The binder, a helical miniprotein of 93 residues, covered a largely helical surface, edged by loops, on an HNH endonuclease signature motif containing protein from Bacillaceae.

Target sequence: MKFYQLKRKKKKHKISEVERDRCKSYFYYGCAYCGLSEIDHFKVNNQKLHLDHVDPSGANDLSNNVPACKSCNSSKGTNSLYSWYLNKSFYRLERYDLLLKWLNEDYKIALE

Starting binder: QKLTPSEINALLPYVDYQYARAQGDTETADKIAKVNPEVYNNYSLEKLRLLRAEYERKKADIEADTSLLPAIKARQVAAVELIISQLDAVIAQ

Predicted structure:
């Protein structure tokens, strides 16, 4: 494969399947924000959870990606994590702490 | 005796609200109450202890799960321990 073809394939996602699974495992195989399990998300949306950017203009790696349900991703849009999340009825101090730990440091556990 | 999922969902914002107040974090407490008016309900100490028991069971399940990467298991246990610690603080008040 030519160098430019490798670079074009890398444009999709730089997160391996192993790293993706570790990320989901860290968040209990549920939405990092509301806790909706991937199993229940699939029943409602016919889709697995996807890793979504926390900061839409931020890094394209695990340090800026968490599993999110379709509803939370749409609702959050481009809003900052703190201002958006604190106003949600499903807000949890424990989940917010886990999110901050992942974004600042714990994503490194999931790296290959 | 077990809590229903509906009871758990109502108790969790109450615990977060009470814990934020106990820490002097009135900004967080006010925001939680704005979207969760049930935090003003009277919840019995008995229900809080049942919720604590639910999280102790969750902790035990995580500890027993041999499929988890050890570092991830440790973080999951710590997260549940944080909830139990918050519950203990609220129960003590």
């Amino acid at each position: 494969m030519k160098f430019y073809q490798l670079k074009r394939k890398k444009k999709k996602h730089k997160i391996s399947e192993v790293e993706r699974d570790r990320c989901k495992s860290y968040f209990y195989y549920g939405c990092a924000y509301c806790g909706l399990s991937e199993i229940d998300h699939f029943k409602v949306n016919n889709q697995k959870l996807h890793l979504d950017h926390v900061d839409p203009s931020g890094a394209n790696d695990l340090s800026n990606n968490v599993p999110a349900c379709k509803s939370c991703n749409s609702s959050k849009g481009t809003n900052s994590l703190y201002s958006w999340y604190l106003n949600k009825s499903f807000y949890r101090l424990e989940r917010y702490d886990l999110l901050l730990k992942w974004l600042n440091e714990d994503y490194k556990i999931a790296l290959e | 005796q077990k809590l229903t999922p509906s009871e758990i969902n109502a108790l969790l914002p109450y615990v977060d609200y009470q814990y934020a107040r106990a820490q002097g974090d009135t900004e967080t407490a006010d925001k939680i109450a704005k979207v969760n008016p049930e935090v003003y309900n009277n919840y019995s100490l008995e229900k809080l202890r049942l919720l604590r028991a639910e999280y102790e069971r969750k902790k035990a399940d995580i500890e027993a799960d041999t499929s988890l990467l050890p570092a991830i298991k440790a973080r999951q246990v710590a997260a549940v321990e944080l909830i139990i610690s918050q519950l203990d603080a609220v129960i003590a008040q």

Binder helix 1 met target R92 and L93, while helix 2 lay along the target stretch from L86 to Y91. Helix 4 ran from a patch formed by target R22, S25, Y26, Y28, D106 and I109 to the target's acidic E94 and D97.

Every verdict on binding here came from a prediction of the interface, and the structures too were computed rather than measured. Each step was compared with the parent sequence, the best design up to that point, and its mutations were carried forward only if it did better.

## Step 1: E27R and K31L

With E27R and K31L, engagement of the target was predicted to be severely impaired. In helix 2, E27 had grazed target Y82, and arginine found no lasting contact. Leucine still lay against target L86, as K31 had. Both mutations changed the helix's charge, but these small contact differences did not explain so large a loss.

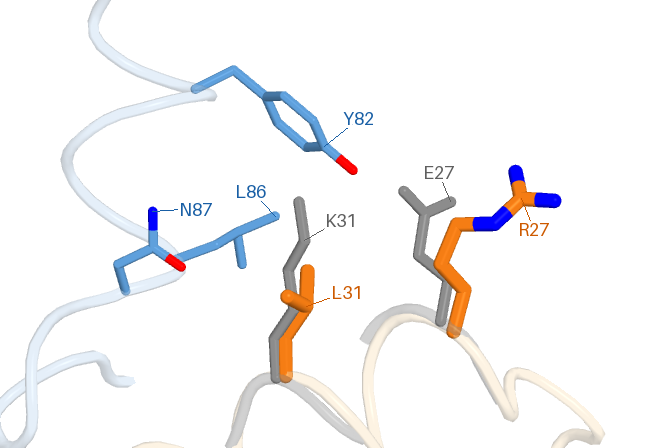
K31L and E27R with target Y82, L86 and N87, showing old side chains in gray, new ones in orange and target residues in blue. Dashes in these pictures mark polar contacts in a single prediction; the text counts only contacts that most of the models share.

## Step 2: I32W and N36S

Compared with the parent sequence, the binder carrying I32W and N36S showed a large loss of predicted affinity. I32 had rested on target Y91, and N36, in the following loop, on target S89. The variant could not be placed reliably. Tryptophan may have been too bulky, or serine too short to reach.

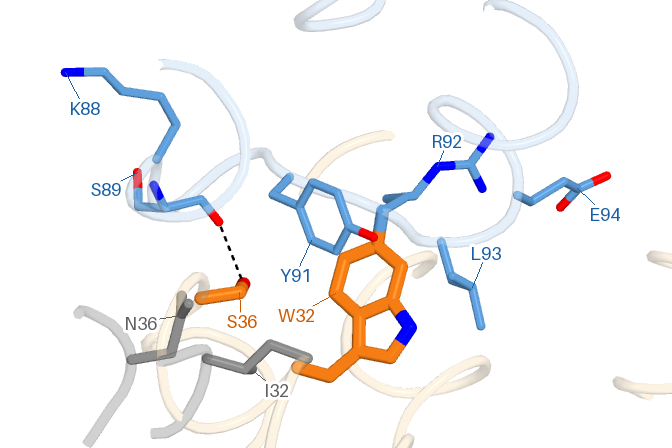
I32W and N36S beside target residues K88 to E94.

## Step 3: A71L and I72L

A71L and I72L together were classed as strongly affinity-reducing in the prediction. Early in helix 4, A71 had touched target I109, and I72 had nestled against target R22, S25 and Y26. No trustworthy arrangement emerged. Both sites stayed hydrophobic, so the likelier problem was shape: extra bulk at 71 or shifted branching at 72.

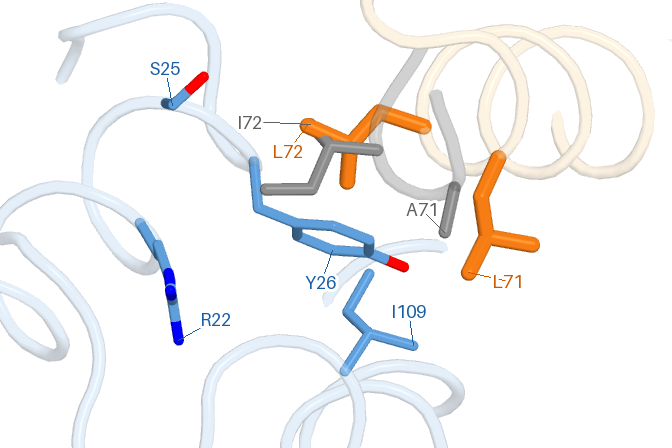
I72L and A71L with target R22, S25, Y26 and I109.

## Step 4: D16R and L69K

With D16R and L69K, predicted binding went down steeply. D16 in helix 1 had lain against target R92 and L93, forming a salt bridge with the arginine and a hydrogen bond to the leucine's backbone. Loop residue L69 had leaned on target R22. The new complex was uncertain, but arginine could not be expected to reproduce the aspartate's polar bonds, nor lysine the leucine's nonpolar fit.

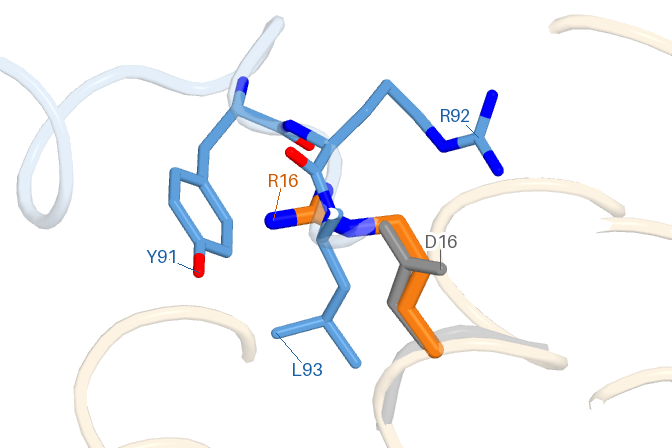
D16R, laid onto the earlier design's pose, with target Y91, R92 and L93.

## Step 5: V35M and Q76R

Once the binder took on V35M and Q76R, its modelled engagement was much weaker. V35 in helix 2 had sat against target N87 and S89. Q76 in helix 4 had hydrogen-bonded to the backbone of target S25 and lain on target Y28, which its own backbone also bonded. The variant's position was unresolved; either longer side chain may have overreached a close fit.

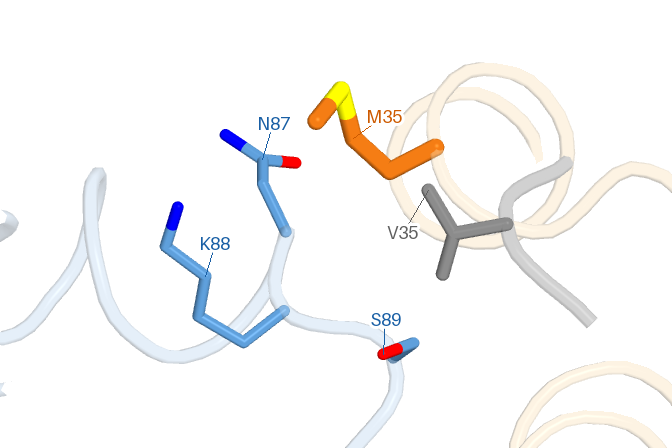
V35M beside target N87, K88 and S89.

## Step 6: K58L

Relative to the parent sequence, K58L showed a plain loss of predicted affinity. The lysine, in helix 3, had only brushed target Y28, and leucine held no consistent contact. Elsewhere, binder D16 came close to the like-charged target E94. That repulsion may have contributed, though its link to the mutation was unclear.

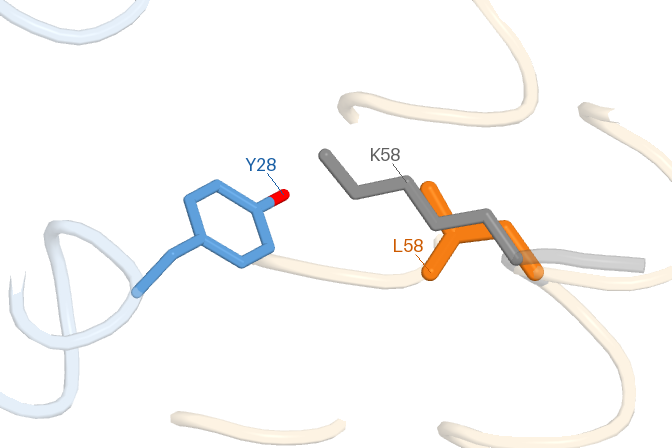
K58L with target Y28.

## Step 7: Q86E

The prediction marked Q86E as affinity-reducing. Glutamine and glutamate alike just skimmed target L93 from helix 4, so the contacts offered no explanation. The mutation kept the side chain's shape while adding a charge, which suggested that this edge of the interface preferred the neutral amide.

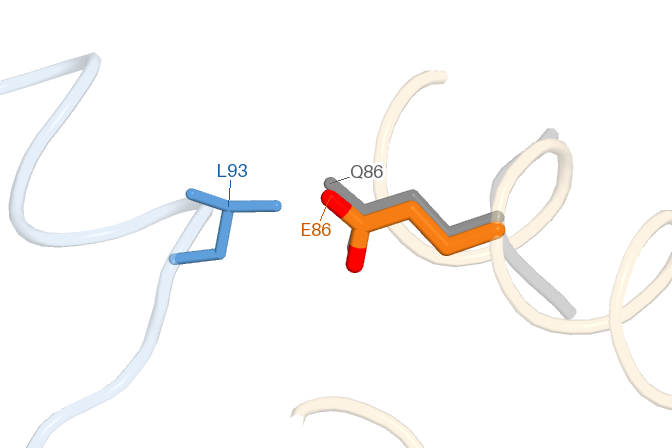
Q86E with target L93.

## Step 8: I32V and Q86L

Computed binding fell sharply with I32V and Q86L. Valine lost the hold that I32 had on target Y91, and the binder shifted, leaving residue 86 faintly touching target F42 and K48 instead of L93. Binder K31 came off target L86, I72 off target S25, and L82 off target D97. Trimming the isoleucine may have loosened an anchor, but the leucine could also have driven the move.

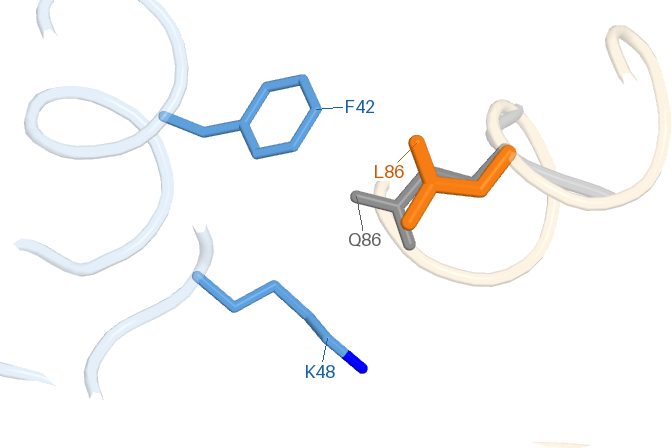
Q86L with target F42 and K48, the old binder laid onto the new pose.

## Step 9: D16W and N36E

Given D16W and N36E, the binder was expected to engage far less well. The model settled on no dependable complex. Tryptophan removed the carboxylate that had paired with target R92 and the backbone of L93, while glutamate put a longer, charged side chain where N36 had met target S89. Either could have been responsible.

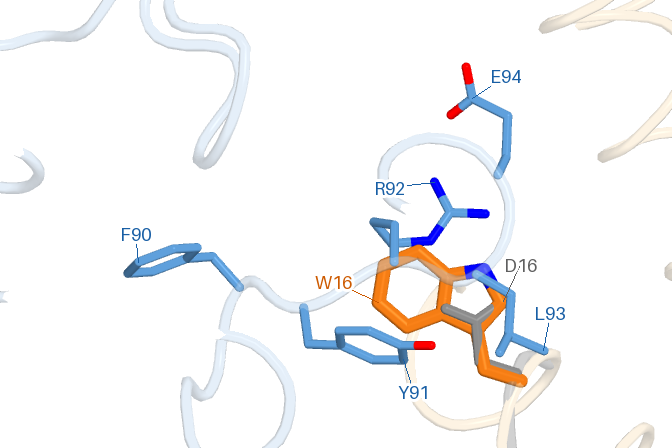
D16W, laid onto the earlier design's pose, with target residues F90 to E94.

## Step 10: D16E and I72V

Against the parent sequence, D16E with I72V showed a major loss of computed affinity. Both mutations were conservative, yet the binder's placement became doubtful. Glutamate kept the charge facing target R92 but carried it one methylene farther out, and valine offered less surface to target R22, S25 and Y26. At least one site apparently needed an exact fit.

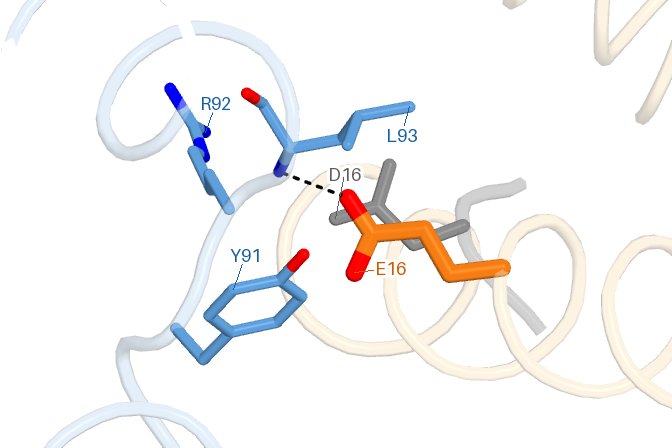
D16E with target Y91, R92 and L93.

## Step 11: I8T and L82M

I8T and L82M were together predicted to be affinity-enhancing, and both entered the parent sequence. Position 8, in helix 1, had no persistent target contact before or after. In helix 4, L82 had lain on target D97, whereas methionine also reached target E94. Its flexible, unbranched chain plausibly covered these side chains better, although its effect was never separated from that of I8T.

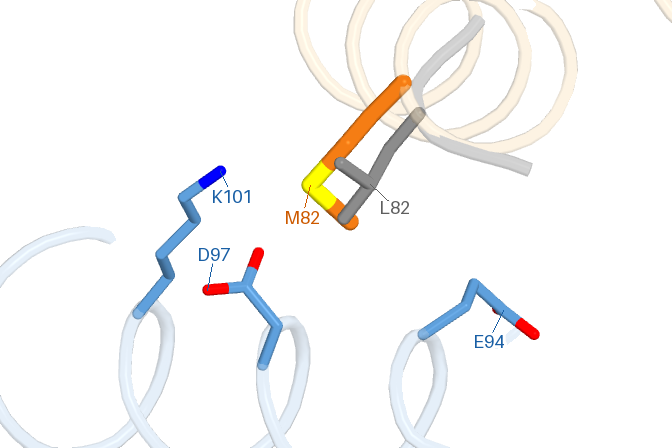
L82M with target E94, D97 and K101.

## Step 12: V35I and R75Y

With V35I and R75Y, modelled binding dropped a long way. R75 in helix 4 had stretched across target Y26 and I109 and formed a salt bridge with target D106, a combination that tyrosine could not supply. Isoleucine meanwhile added bulk where V35 had met target N87 and S89. With no credible structure for the variant, the cause remained open.

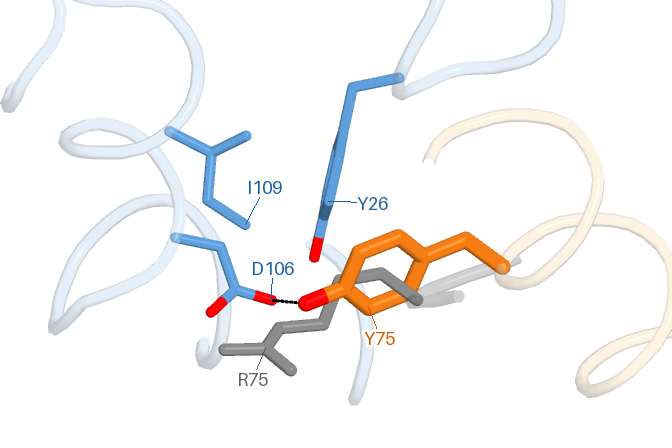
R75Y with target Y26, D106 and I109.

## Step 13: E27V and L69E

When the binder took on E27V and L69E, its predicted engagement was badly impaired. E27 had been only marginally in touch with target Y82, while L69 had rested on target R22. Glutamate might have paired with that arginine, but no convincing complex formed. Since lysine at 69 had also been part of a poor variant, nonpolar contact may have mattered more there than charge.

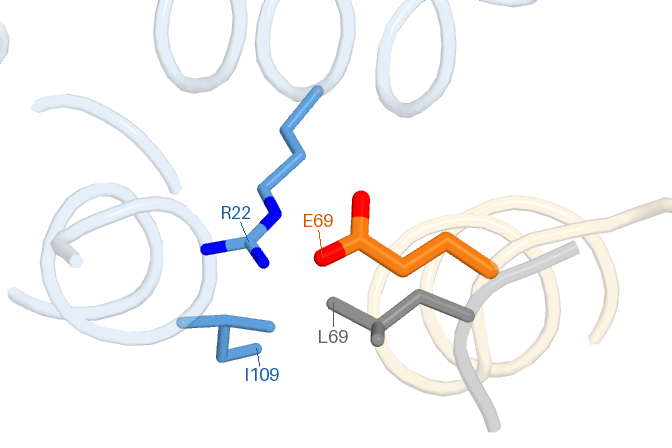
L69E, laid onto the earlier design's pose, with target R22 and I109.

## Step 14: L12K and R75K

Next to the parent sequence, the binder with L12K and R75K lost a great deal of predicted affinity. Its position could not be pinned down. In helix 1, lysine put a positive charge where L12 had lain on target R92. At 75, lysine preserved the charge for target D106 but lacked arginine's reach and flat guanidinium group, which may have suited target Y26.

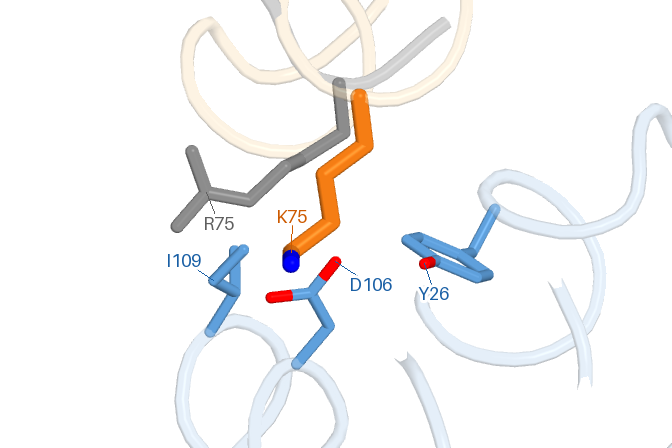
R75K, laid onto the earlier design's pose, with target Y26, D106 and I109.

## Step 15: N36E and M82R

The computed label for N36E with M82R was strongly affinity-reducing. In this parent, N36 only grazed target S89, and M82 covered target E94 and D97. Arginine looked complementary to those acids, yet the model gave no reliable arrangement. N36E had also appeared in step 9, so the loss could not be assigned to the arginine.

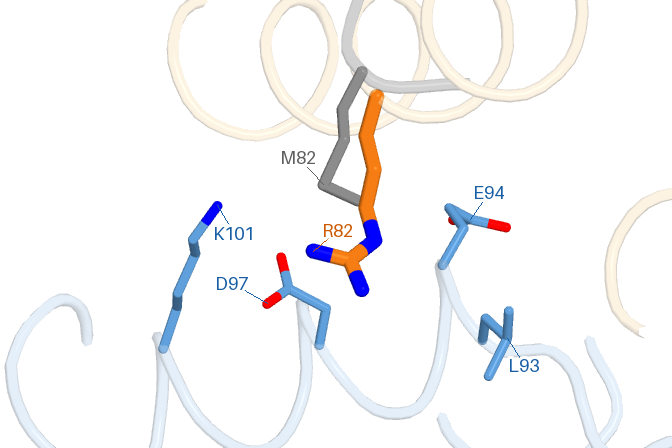
M82R, laid onto the earlier design's pose, with target L93, E94, D97 and K101.

## Step 16: N36Y and Q76K

Predicted binding went far down with N36Y and Q76K, and the complex was again ill-defined. Tyrosine put a large ring at the light contact with target S89. Lysine replaced the amide that had bonded to the backbone of target S25 and lain on target Y28. Like arginine earlier, it may have been too long or too charged for that site.

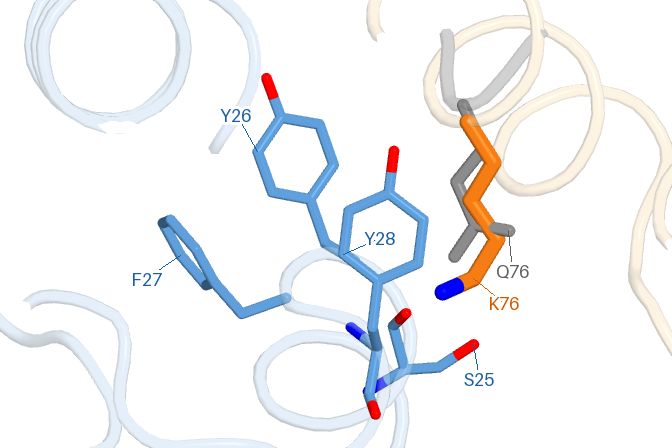
Q76K, laid onto the earlier design's pose, with target S25, Y26, F27 and Y28.

## Step 17: N9D and R21K

With N9D and R21K, engagement was predicted to be enhanced, and both joined the parent sequence. Neither helix 1 position touched the target consistently, before or after, so the contacts did not account for the gain. An indirect effect on the helix or on overall charge was possible.

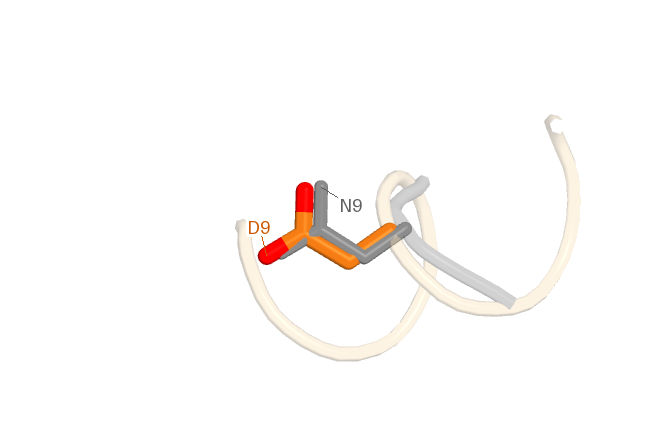
N9D, with no target residue close enough to be drawn.

## Step 18: I83V

In comparison with the parent sequence, I83V showed a gain in predicted affinity and was kept. Valine, in helix 4, still lay against target E94. Elsewhere, binder N36 gained a hydrogen bond to the backbone of target S89, while binder Y19 lost contact with target L93. Removing a methyl group may have let the binder settle a little differently.

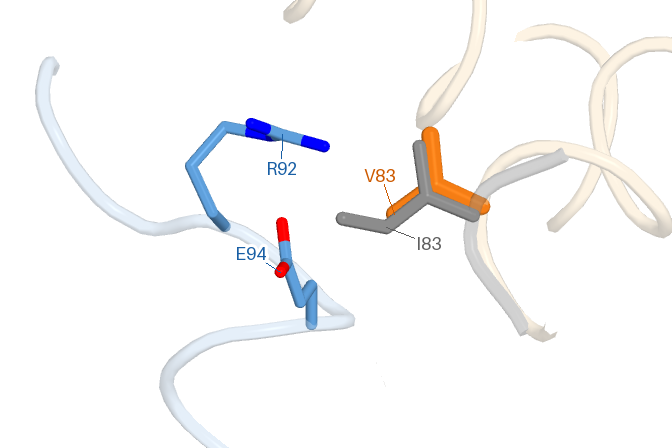
I83V with target R92 and E94.

## Step 19: Q86R

Q86R came out of the prediction as strongly affinity-reducing. Where glutamine had skimmed target L93, arginine pressed against it and formed a salt bridge with target D97. However, binder D16 lost its packing and salt bridge with target R92, and N36 lost its hydrogen bond to target S89. The new interactions apparently cost more valuable ones. Glutamate had also done worse here, as had leucine alongside I32V, consistent with a preference for a neutral, polar side chain.

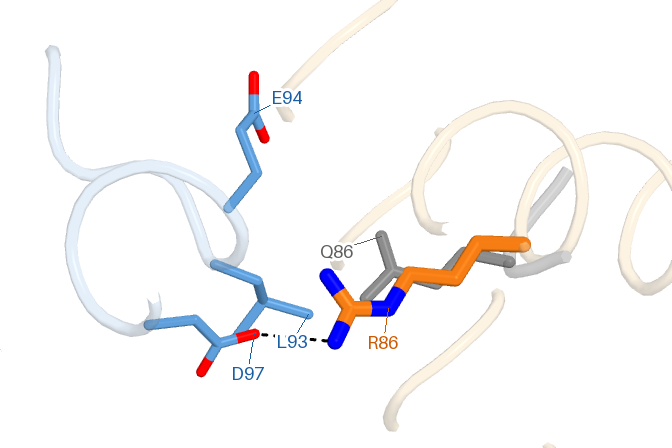
Q86R with target L93, E94 and D97.

## What the target wanted

The best design came from step 18 and carried I8T, N9D, R21K, L82M and I83V. Its modelled interface was confident, and its predicted binding was far better than that of the starting binder.

Final binder: QKLTPSETDALLPYVDYQYAKAQGDTETADKIAKVNPEVYNNYSLEKLRLLRAEYERKKADIEADTSLLPAIKARQVAAVEMVISQLDAVIAQ

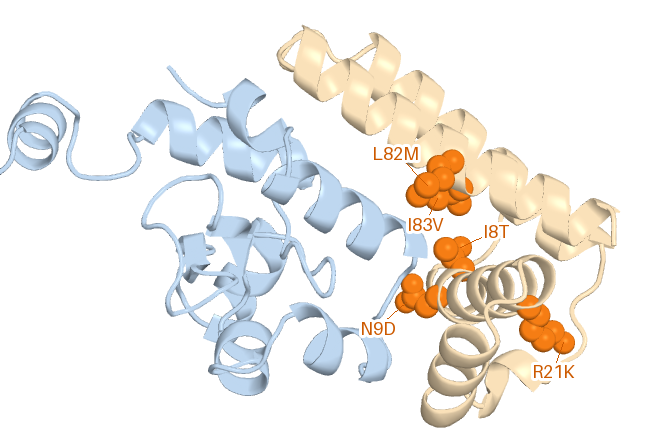
The whole final complex, with the target in pale blue, the binder in pale orange and side chains that differ from the start as orange spheres.

The predictions favored keeping the binder's salt bridges, D16 to target R92 and R75 to target D106, and the neutral amides N36 and Q76, bonded to the target backbone at S89 and S25. Around these they favored closely fitted aliphatic side chains: L12 on target R92, I32 on Y91, V35 on S89, L69 on R22, A71 on I109, and I72 on R22 and S25. Binder K31 stayed on target L86. Most of these positions were changed only in pairs, so their individual importance remained an inference.

The room for predicted improvement lay in modest changes: methionine at 82 over target E94 and D97, the smaller valine at 83, and possibly helix 1 positions away from the target. The predictions disfavored replacing K58 with leucine, putting either charge at 86, and the tested combinations that altered the length, bulk or charge of the established anchors. Even a new salt bridge was a poor trade when it came at the expense of existing bonds.